# Designing a nanobody against an NlpC/P60 domain-containing protein

Target, an NlpC/P60 domain-containing protein: MRKTVYFLLIFLFIFSGCVSPQKRGISNVRKGIVSDAKKYIGVKYKYGGTDPNGFDCSGFVQFVYRKNGIIIPRTVSEMEKVAVRVKNPKIGDIVTFSDPLHVGILIGGNKFIHSSSSRGVVIDKLSEKWYKNKIRGYFTFFF

Starting nanobody, numbered sequentially along the chain: EVQLVESGGGVVQPGGSLRLSCVASRITFRLINMAWYRQTPGNQRDWLATILRRSYTEYADSVKGRFTVSRDNAKNTVYLQMNSLRPEDTALYYCRDNVNKYWGQGTLVTVSS

Predicted structure:
Amino acid sequence: MRKTVYFLLIFLFIFSGCVSPQKRGISNVRKGIVSDAKKYIGVKYKYGGTDPNGFDCSGFVQFVYRKNGIIIPRTVSEMEKVAVRVKNPKIGDIVTFSDPLHVGILIGGNKFIHSSSSRGVVIDKLSEKWYKNKIRGYFTFFF
Amino acid sequence: EVQLVESGGGVVQPGGSLRLSCVASRITFRLINMAWYRQTPGNQRDWLATILRRSYTEYADSVKGRFTVSRDNAKNTVYLQMNSLRPEDTALYYCRDNVNKYWGQGTLVTVSS
Repeated sequence: MRKTVYFLLIFLFIFSGCVSPQKRGISNVRKGIVSDAKKYIGVKYKYGGTDPNGFDCSGFVQFVYRKNGIIIPRTVSEMEKVAVRVKNPKIGDIVTFSDPLHVGILIGGNKFIHSSSSRGVVIDKLSEKWYKNKIRGYFTFFF
Repeated sequence: EVQLVESGGGVVQPGGSLRLSCVASRITFRLINMAWYRQTPGNQRDWLATILRRSYTEYADSVKGRFTVSRDNAKNTVYLQMNSLRPEDTALYYCRDNVNKYWGQGTLVTVSS
């Protein structure tokens, strides 16, 4: 894209304070996931939904990951099988919940973004009473 | 830094088969997801197949049933078995490390009668 070329030219003339292209890998992907997820705040919940006409919980996460070039499973159960469970997750990693089985994307600051069955795509806090006792785990698709 | 090298391309007749290989270096192959893409002249790279941990796979509708992605972690290699090849499968084929966004150089597949 034209914007990418513009930023690369700036990088070539400025060494100080800039991250080189070869150090931007996984960190840039994680930031892209968070940034793209936020663009869909307010999209309605739709059972079986996988696009901006409406998302279910795992369809939202899958869609955002796919926009960032990463194919992940359709269902929360398969996501948990395929991903790596982690104790100390980073932004862009997923969080899963029980009762009902649910998934969101971690965005930092004790917060996650998800497609809520009642509110559509929203940001919620992991510390909220409804969520904190239902966390199944944190999982990464990064290494 | 990851290096990806594709091989196994060539000329084949319609209905034929090819097996492409992608060798990855400097990476713990068991923990990454790998994908195959192809590109025809003048077009964007099209996703074909992805393989994840525990051999979870996904395919584009255009190749489902004809192409099979697999991997050999001991050899740091991902394969694309391509069967029932058609002239429209003619393309430059790339493997990709989807997490780190690295591409190989590509291997050319030509399907012609």

All structures and changes in binding described here come from computation, not from measurement.

## The binder's CDR loops

The first design carries R54E in CDR2 and is predicted to bind worse than the starting nanobody, which remains the reference. The mutation reverses a charge, but neither molecule can be placed reliably on the target, so contacts cannot explain the loss.

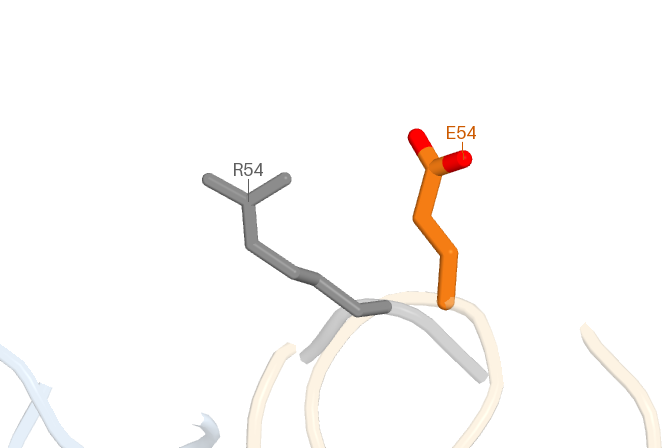
R54E, with no target residue near enough to draw; close-ups show old side chains in gray, new ones in orange and target residues in blue. In every panel, a dashed line is a polar contact in that particular model; the text counts only contacts that most of the models share.

Combining I27D in CDR1 with Y102I in CDR3 leaves predicted binding about the same. The binder's placement is still uncertain, and neither mutation is kept.

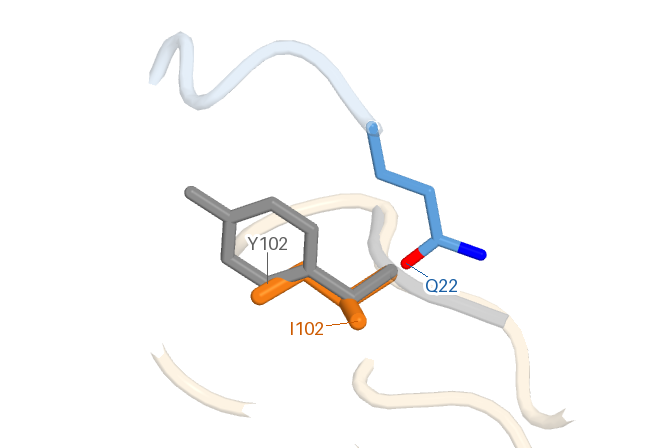
Y102I beside target Q22.

L52I, in CDR2, is disfavored by the calculation. Isoleucine is as large as leucine but branches closer to the backbone. Shape may therefore matter here, although there is no dependable structure to check.

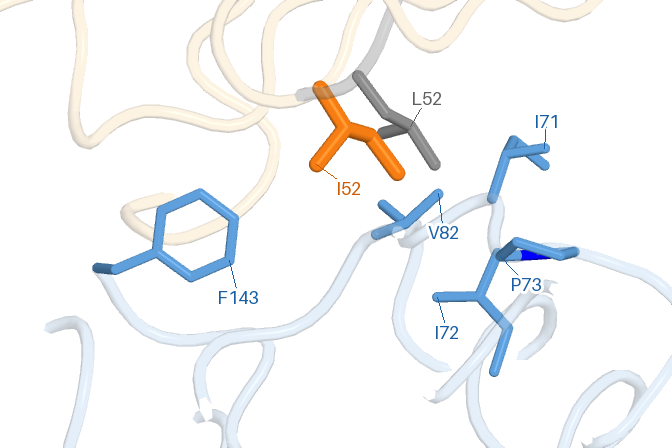
L52I with target I71, I72, P73, V82 and F143.

With L31Y in CDR1, the modelled interaction is essentially unchanged. The aromatic ring does not settle the binder's position, and the starting sequence stays the reference.

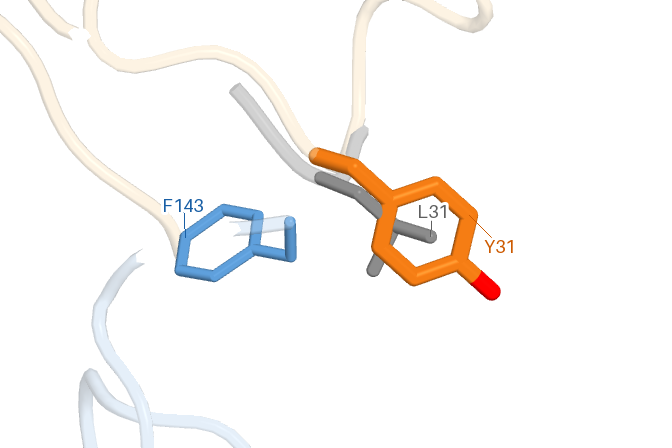
L31Y near target F143.

## Around target I71

The CDR1 pair L31E and N33Q is predicted to boost binding, and this design becomes the reference. The binder now has a defined position: its Q33 lies against target I71 and hydrogen-bonds to that residue's backbone, while its E31 only grazes target F143. Glutamine's extra methylene may bring the amide within reach of the backbone, but the two mutations arrive together and neither can take sole credit.

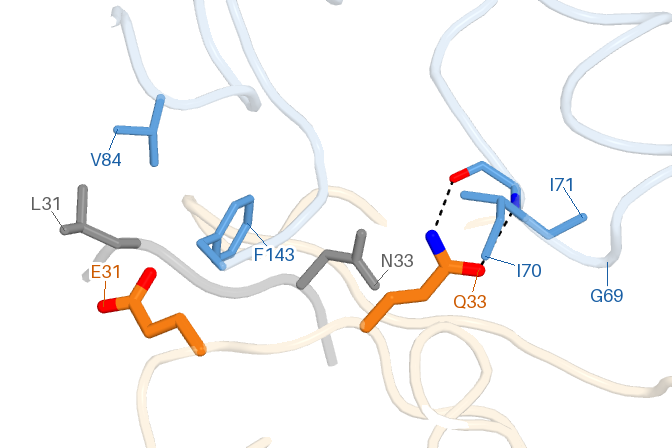
N33Q and L31E with target G69, I70, I71, V84 and F143.

Adding I32V in CDR1 and N98M in CDR3 makes predicted binding much weaker. In the reference, binder I32 brushes target F143, and binder N98 lightly meets target G69, I70 and I71. The new design has no reliable placement, and such faint contacts do not reveal which mutation is responsible.

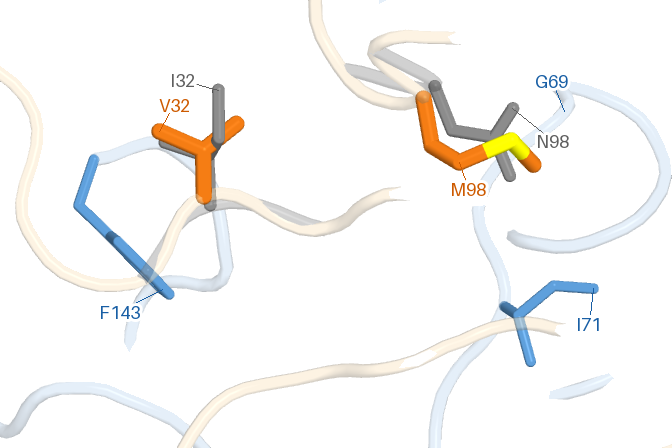
N98M and I32V with target G69, I71 and F143.

A design with R30V in CDR1 and N98F is predicted to bind worse. Binder R30 had only a marginal contact with target F143, and the placement again becomes uncertain. This pair and the previous one both make position 98 larger and hydrophobic, which hints at a preference for a small polar residue there.

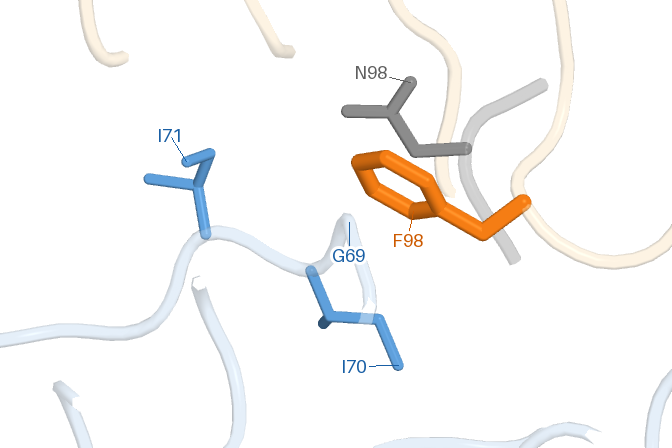
N98F beside target G69, I70 and I71.

T50V, in CDR2, is strongly favored by the calculation and joins the reference. Both side chains rest on target I71, but valine has a methyl where threonine has a hydroxyl. The likely benefit is that a polar group no longer sits by a hydrophobic side chain. The gain comes even though binder E58 loses its contact with target I71.

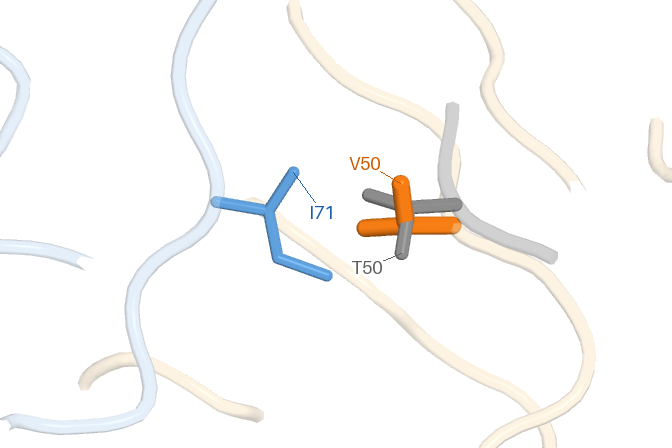
T50V against target I71.

## Target Q22, I26 and the C-terminus

With N100R in CDR3, the modelled interaction gets much stronger, and the mutation is carried forward. Arginine keeps asparagine's contacts with target Q22 and I26 and adds a hydrogen bond to the backbone of target F143, plausibly through its longer reach. Binder K101 also comes to rest on target V29. Meanwhile, target V82 loses its contact with binder L52 and its backbone hydrogen bond with binder R53.

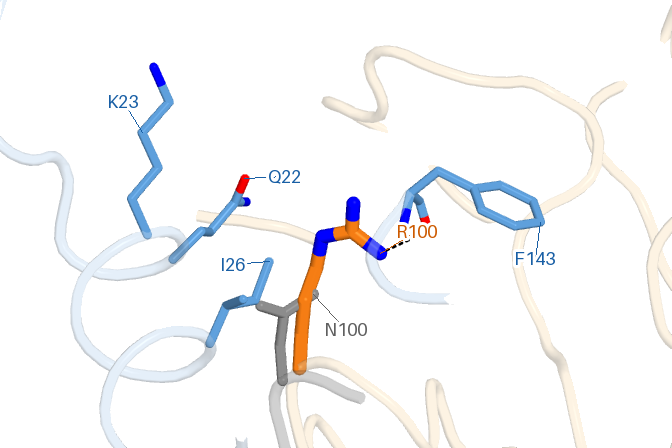
N100R with target Q22, K23, I26 and F143.

Q33M is predicted to diminish binding sharply. Methionine lacks glutamine's amide, and it leaves target I71 for target F143, giving up the backbone hydrogen bond. The binder shifts: CDR2 gains contacts with target V82 and E78, while binder V99, R100 and K101 let go of target I70, I26 and V29, respectively. The amide seems to help hold the whole interface in register.

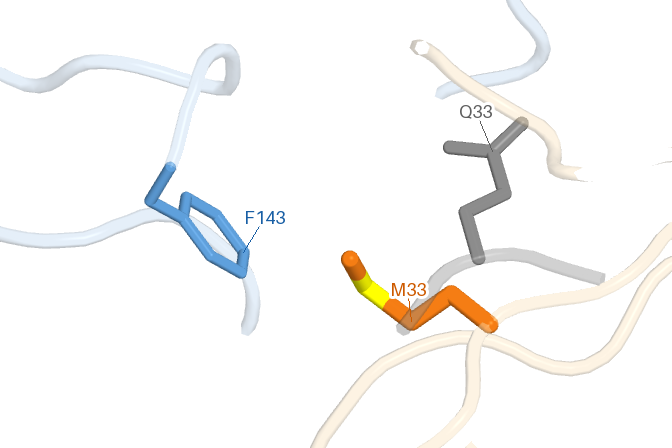
Q33M near target F143.

## Target P73 and its neighbors

Predicted binding is far weaker with L52F. The reference leucine sits on target P73, whereas the ring spreads over target I71, I72, P73 and V82. Although hydrogen bonds form to the backbone of target G69 and V82, binder Q33 loses its bond to target I71, and binder R53 its bond to target K81. The larger side chain apparently gains contact at its neighbors' expense.

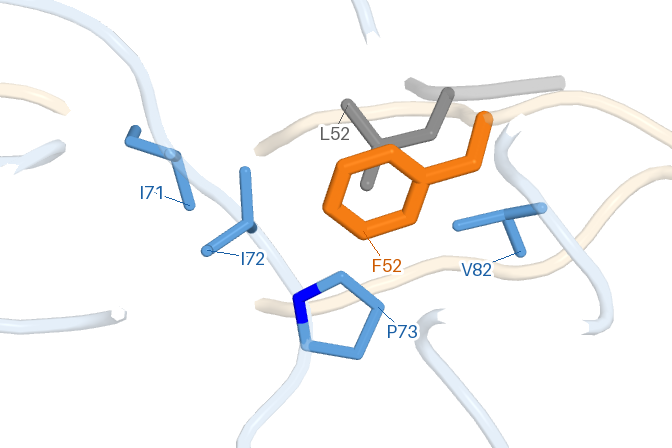
L52F with target I71, I72, P73 and V82.

The calculation also strongly disfavors L52V. Valine leaves target P73 for V82 and F143, binder framework residue W47 parts from target I71, and binder R53 and R54 lose their hydrogen bonds to the backbone of target K81. New contacts, such as binder E58 on target I71, evidently do not compensate. Since larger, smaller and equal-sized hydrophobic residues all fall short, leucine's particular shape probably matters.

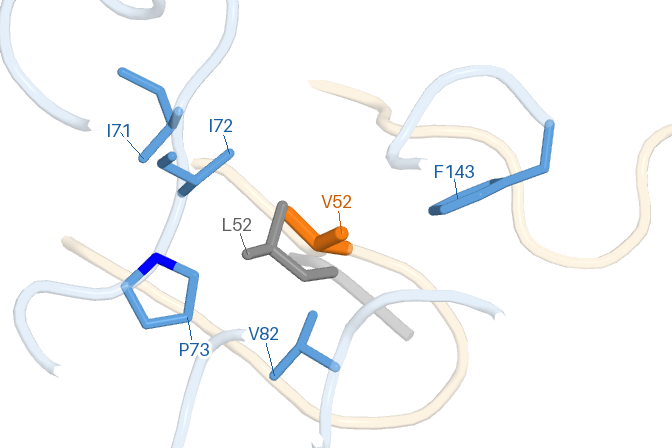
L52V with target I71, I72, P73, V82 and F143.

## The CDR2 and CDR3 sides of the interface

The R53I design is predicted to bind much worse. Binder R53 hydrogen-bonds to the backbone of target K81 and A83 while lying along target V82, V84 and F143. Isoleucine offers hydrophobic surface but no side-chain donors, which may be why the binder no longer finds a well-defined position.

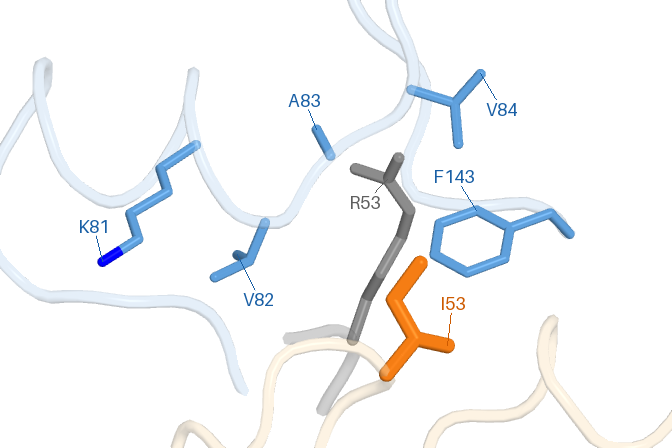
R53I with target K81, V82, A83, V84 and F143.

When N98M is paired with Y102F, the modelled interaction gets much weaker. Binder F102 retains tyrosine's contact with target Q22, while M98 trades asparagine's hydrogen bond to the backbone of target G69 for packing against target I70 and I71. Binder Q33 moves from target I71 to F141 and F143, and binder R53 loses its bond to target K81. Suspicion again falls on position 98, though it is never changed alone.

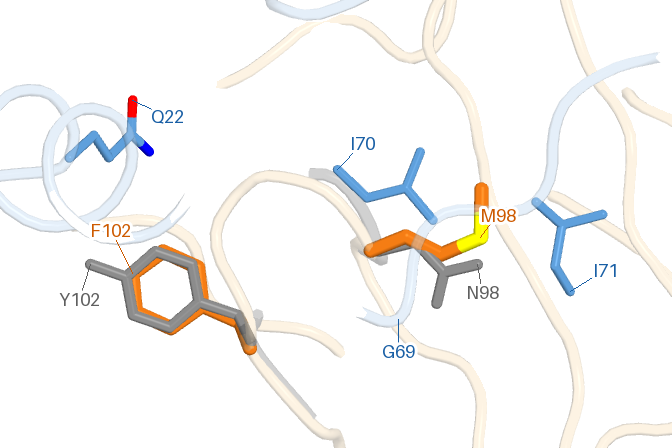
N98M and Y102F with target Q22, G69, I70 and I71.

L52D is heavily disfavored by the calculation. A short, charged side chain replaces the leucine that covered target P73, and the complex can no longer be modelled with confidence. Burying a carboxylate on this hydrophobic patch would probably be costly.

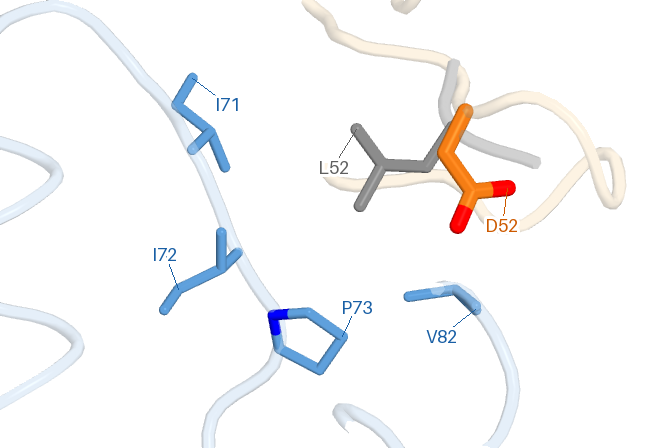
L52D with target I71, I72, P73 and V82.

Together, L52T and R100K are predicted to diminish binding greatly. No trustworthy placement remains. Threonine may cover target P73 poorly, and lysine, though still positive, may not reproduce arginine's hold on target Q22, I26 and F143. Their effects cannot be separated.

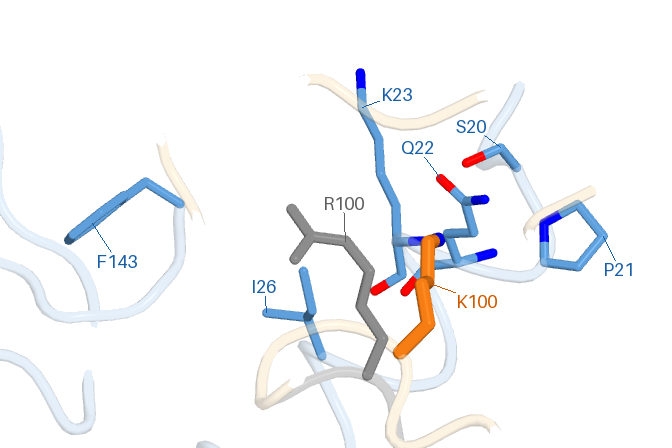
R100K with target S20, P21, Q22, K23, I26 and F143.

With E31M and R100G, predicted binding is much weaker. Binder M31 makes fuller contact with target F143 than glutamate did, but G100 keeps none of arginine's contacts. The binder shifts, its Q33 leaves target I71, and its R53 loses the bond to target K81. Removing the arginine is a plausible cause, though E31M may contribute.

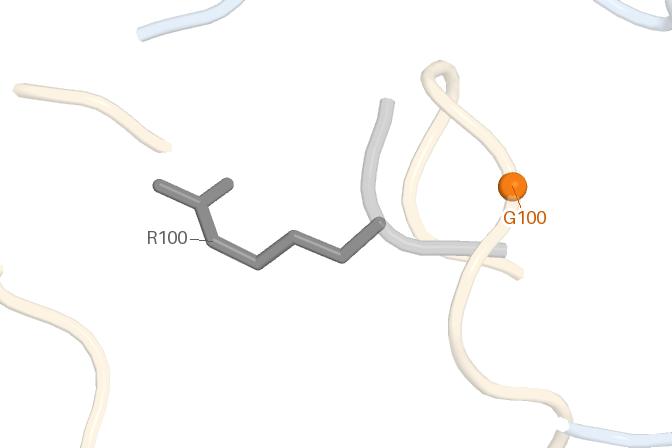
R100G, with no target residue near enough to draw.

A design bearing R53G is predicted to bind far worse. Glycine loses arginine's hydrogen bonds and only skims target V82. Binder L52 slides from target P73 to V82, and binder R54 loses its bond to target K81, while binder Y56 picks up target E78. As with R53I, the result suggests that this arginine anchors CDR2.

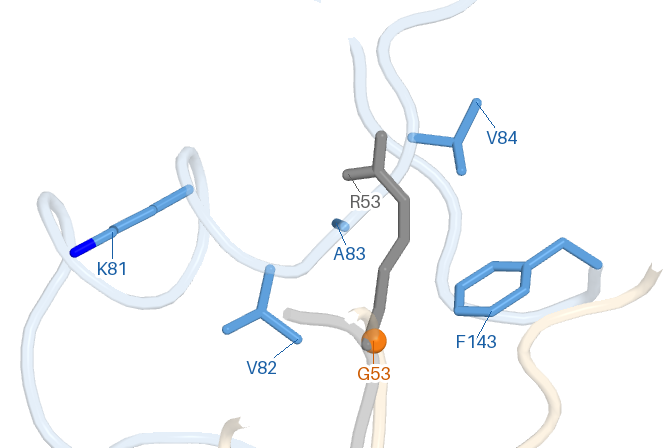
R53G with target K81, V82, A83, V84 and F143.

## The interface as a whole

The best design carries L31E, N33Q, T50V and N100R. It has a confidently modelled interface and is predicted to bind far better than the starting nanobody.

Final sequence: EVQLVESGGGVVQPGGSLRLSCVASRITFREIQMAWYRQTPGNQRDWLAVILRRSYTEYADSVKGRFTVSRDNAKNTVYLQMNSLRPEDTALYYCRDNVRKYWGQGTLVTVSS

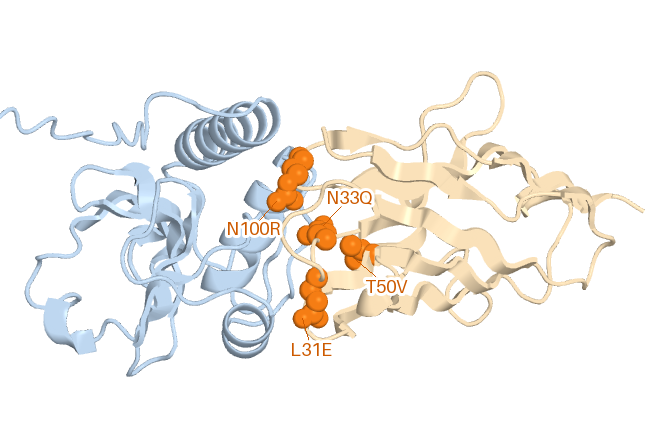
The final complex, with the target in pale blue, the binder in pale orange and side chains that differ from the start as orange spheres.

The predictions favor a binder that covers this target's hydrophobic side chains while hydrogen-bonding to the backbone beside them. Around target I71, that means a nonpolar valine at binder position 50, together with W47 and the amide of Q33. In CDR2, they favor leucine at 52 against target P73 and arginine at 53 along target K81 to V84. Binder R54 and Y56 support this patch, and binder E58 forms a salt bridge with target R66.

In CDR3, the calculation prefers arginine at 100, spanning target Q22, I26 and F143, next to binder V99 on target I26, I70 and F142. Asparagine at 98, bonded to the backbone of target G69, appears preferable to a bulky hydrophobic residue, although that evidence comes only from paired mutations.

The predictions argue against reshaping or charging position 52, reversing the charge at 54, or removing the hydrogen-bonding groups at 33, 53 and probably 100. In these models, extra hydrophobic contact does not pay when it displaces the existing hydrogen bonds to the target's backbone.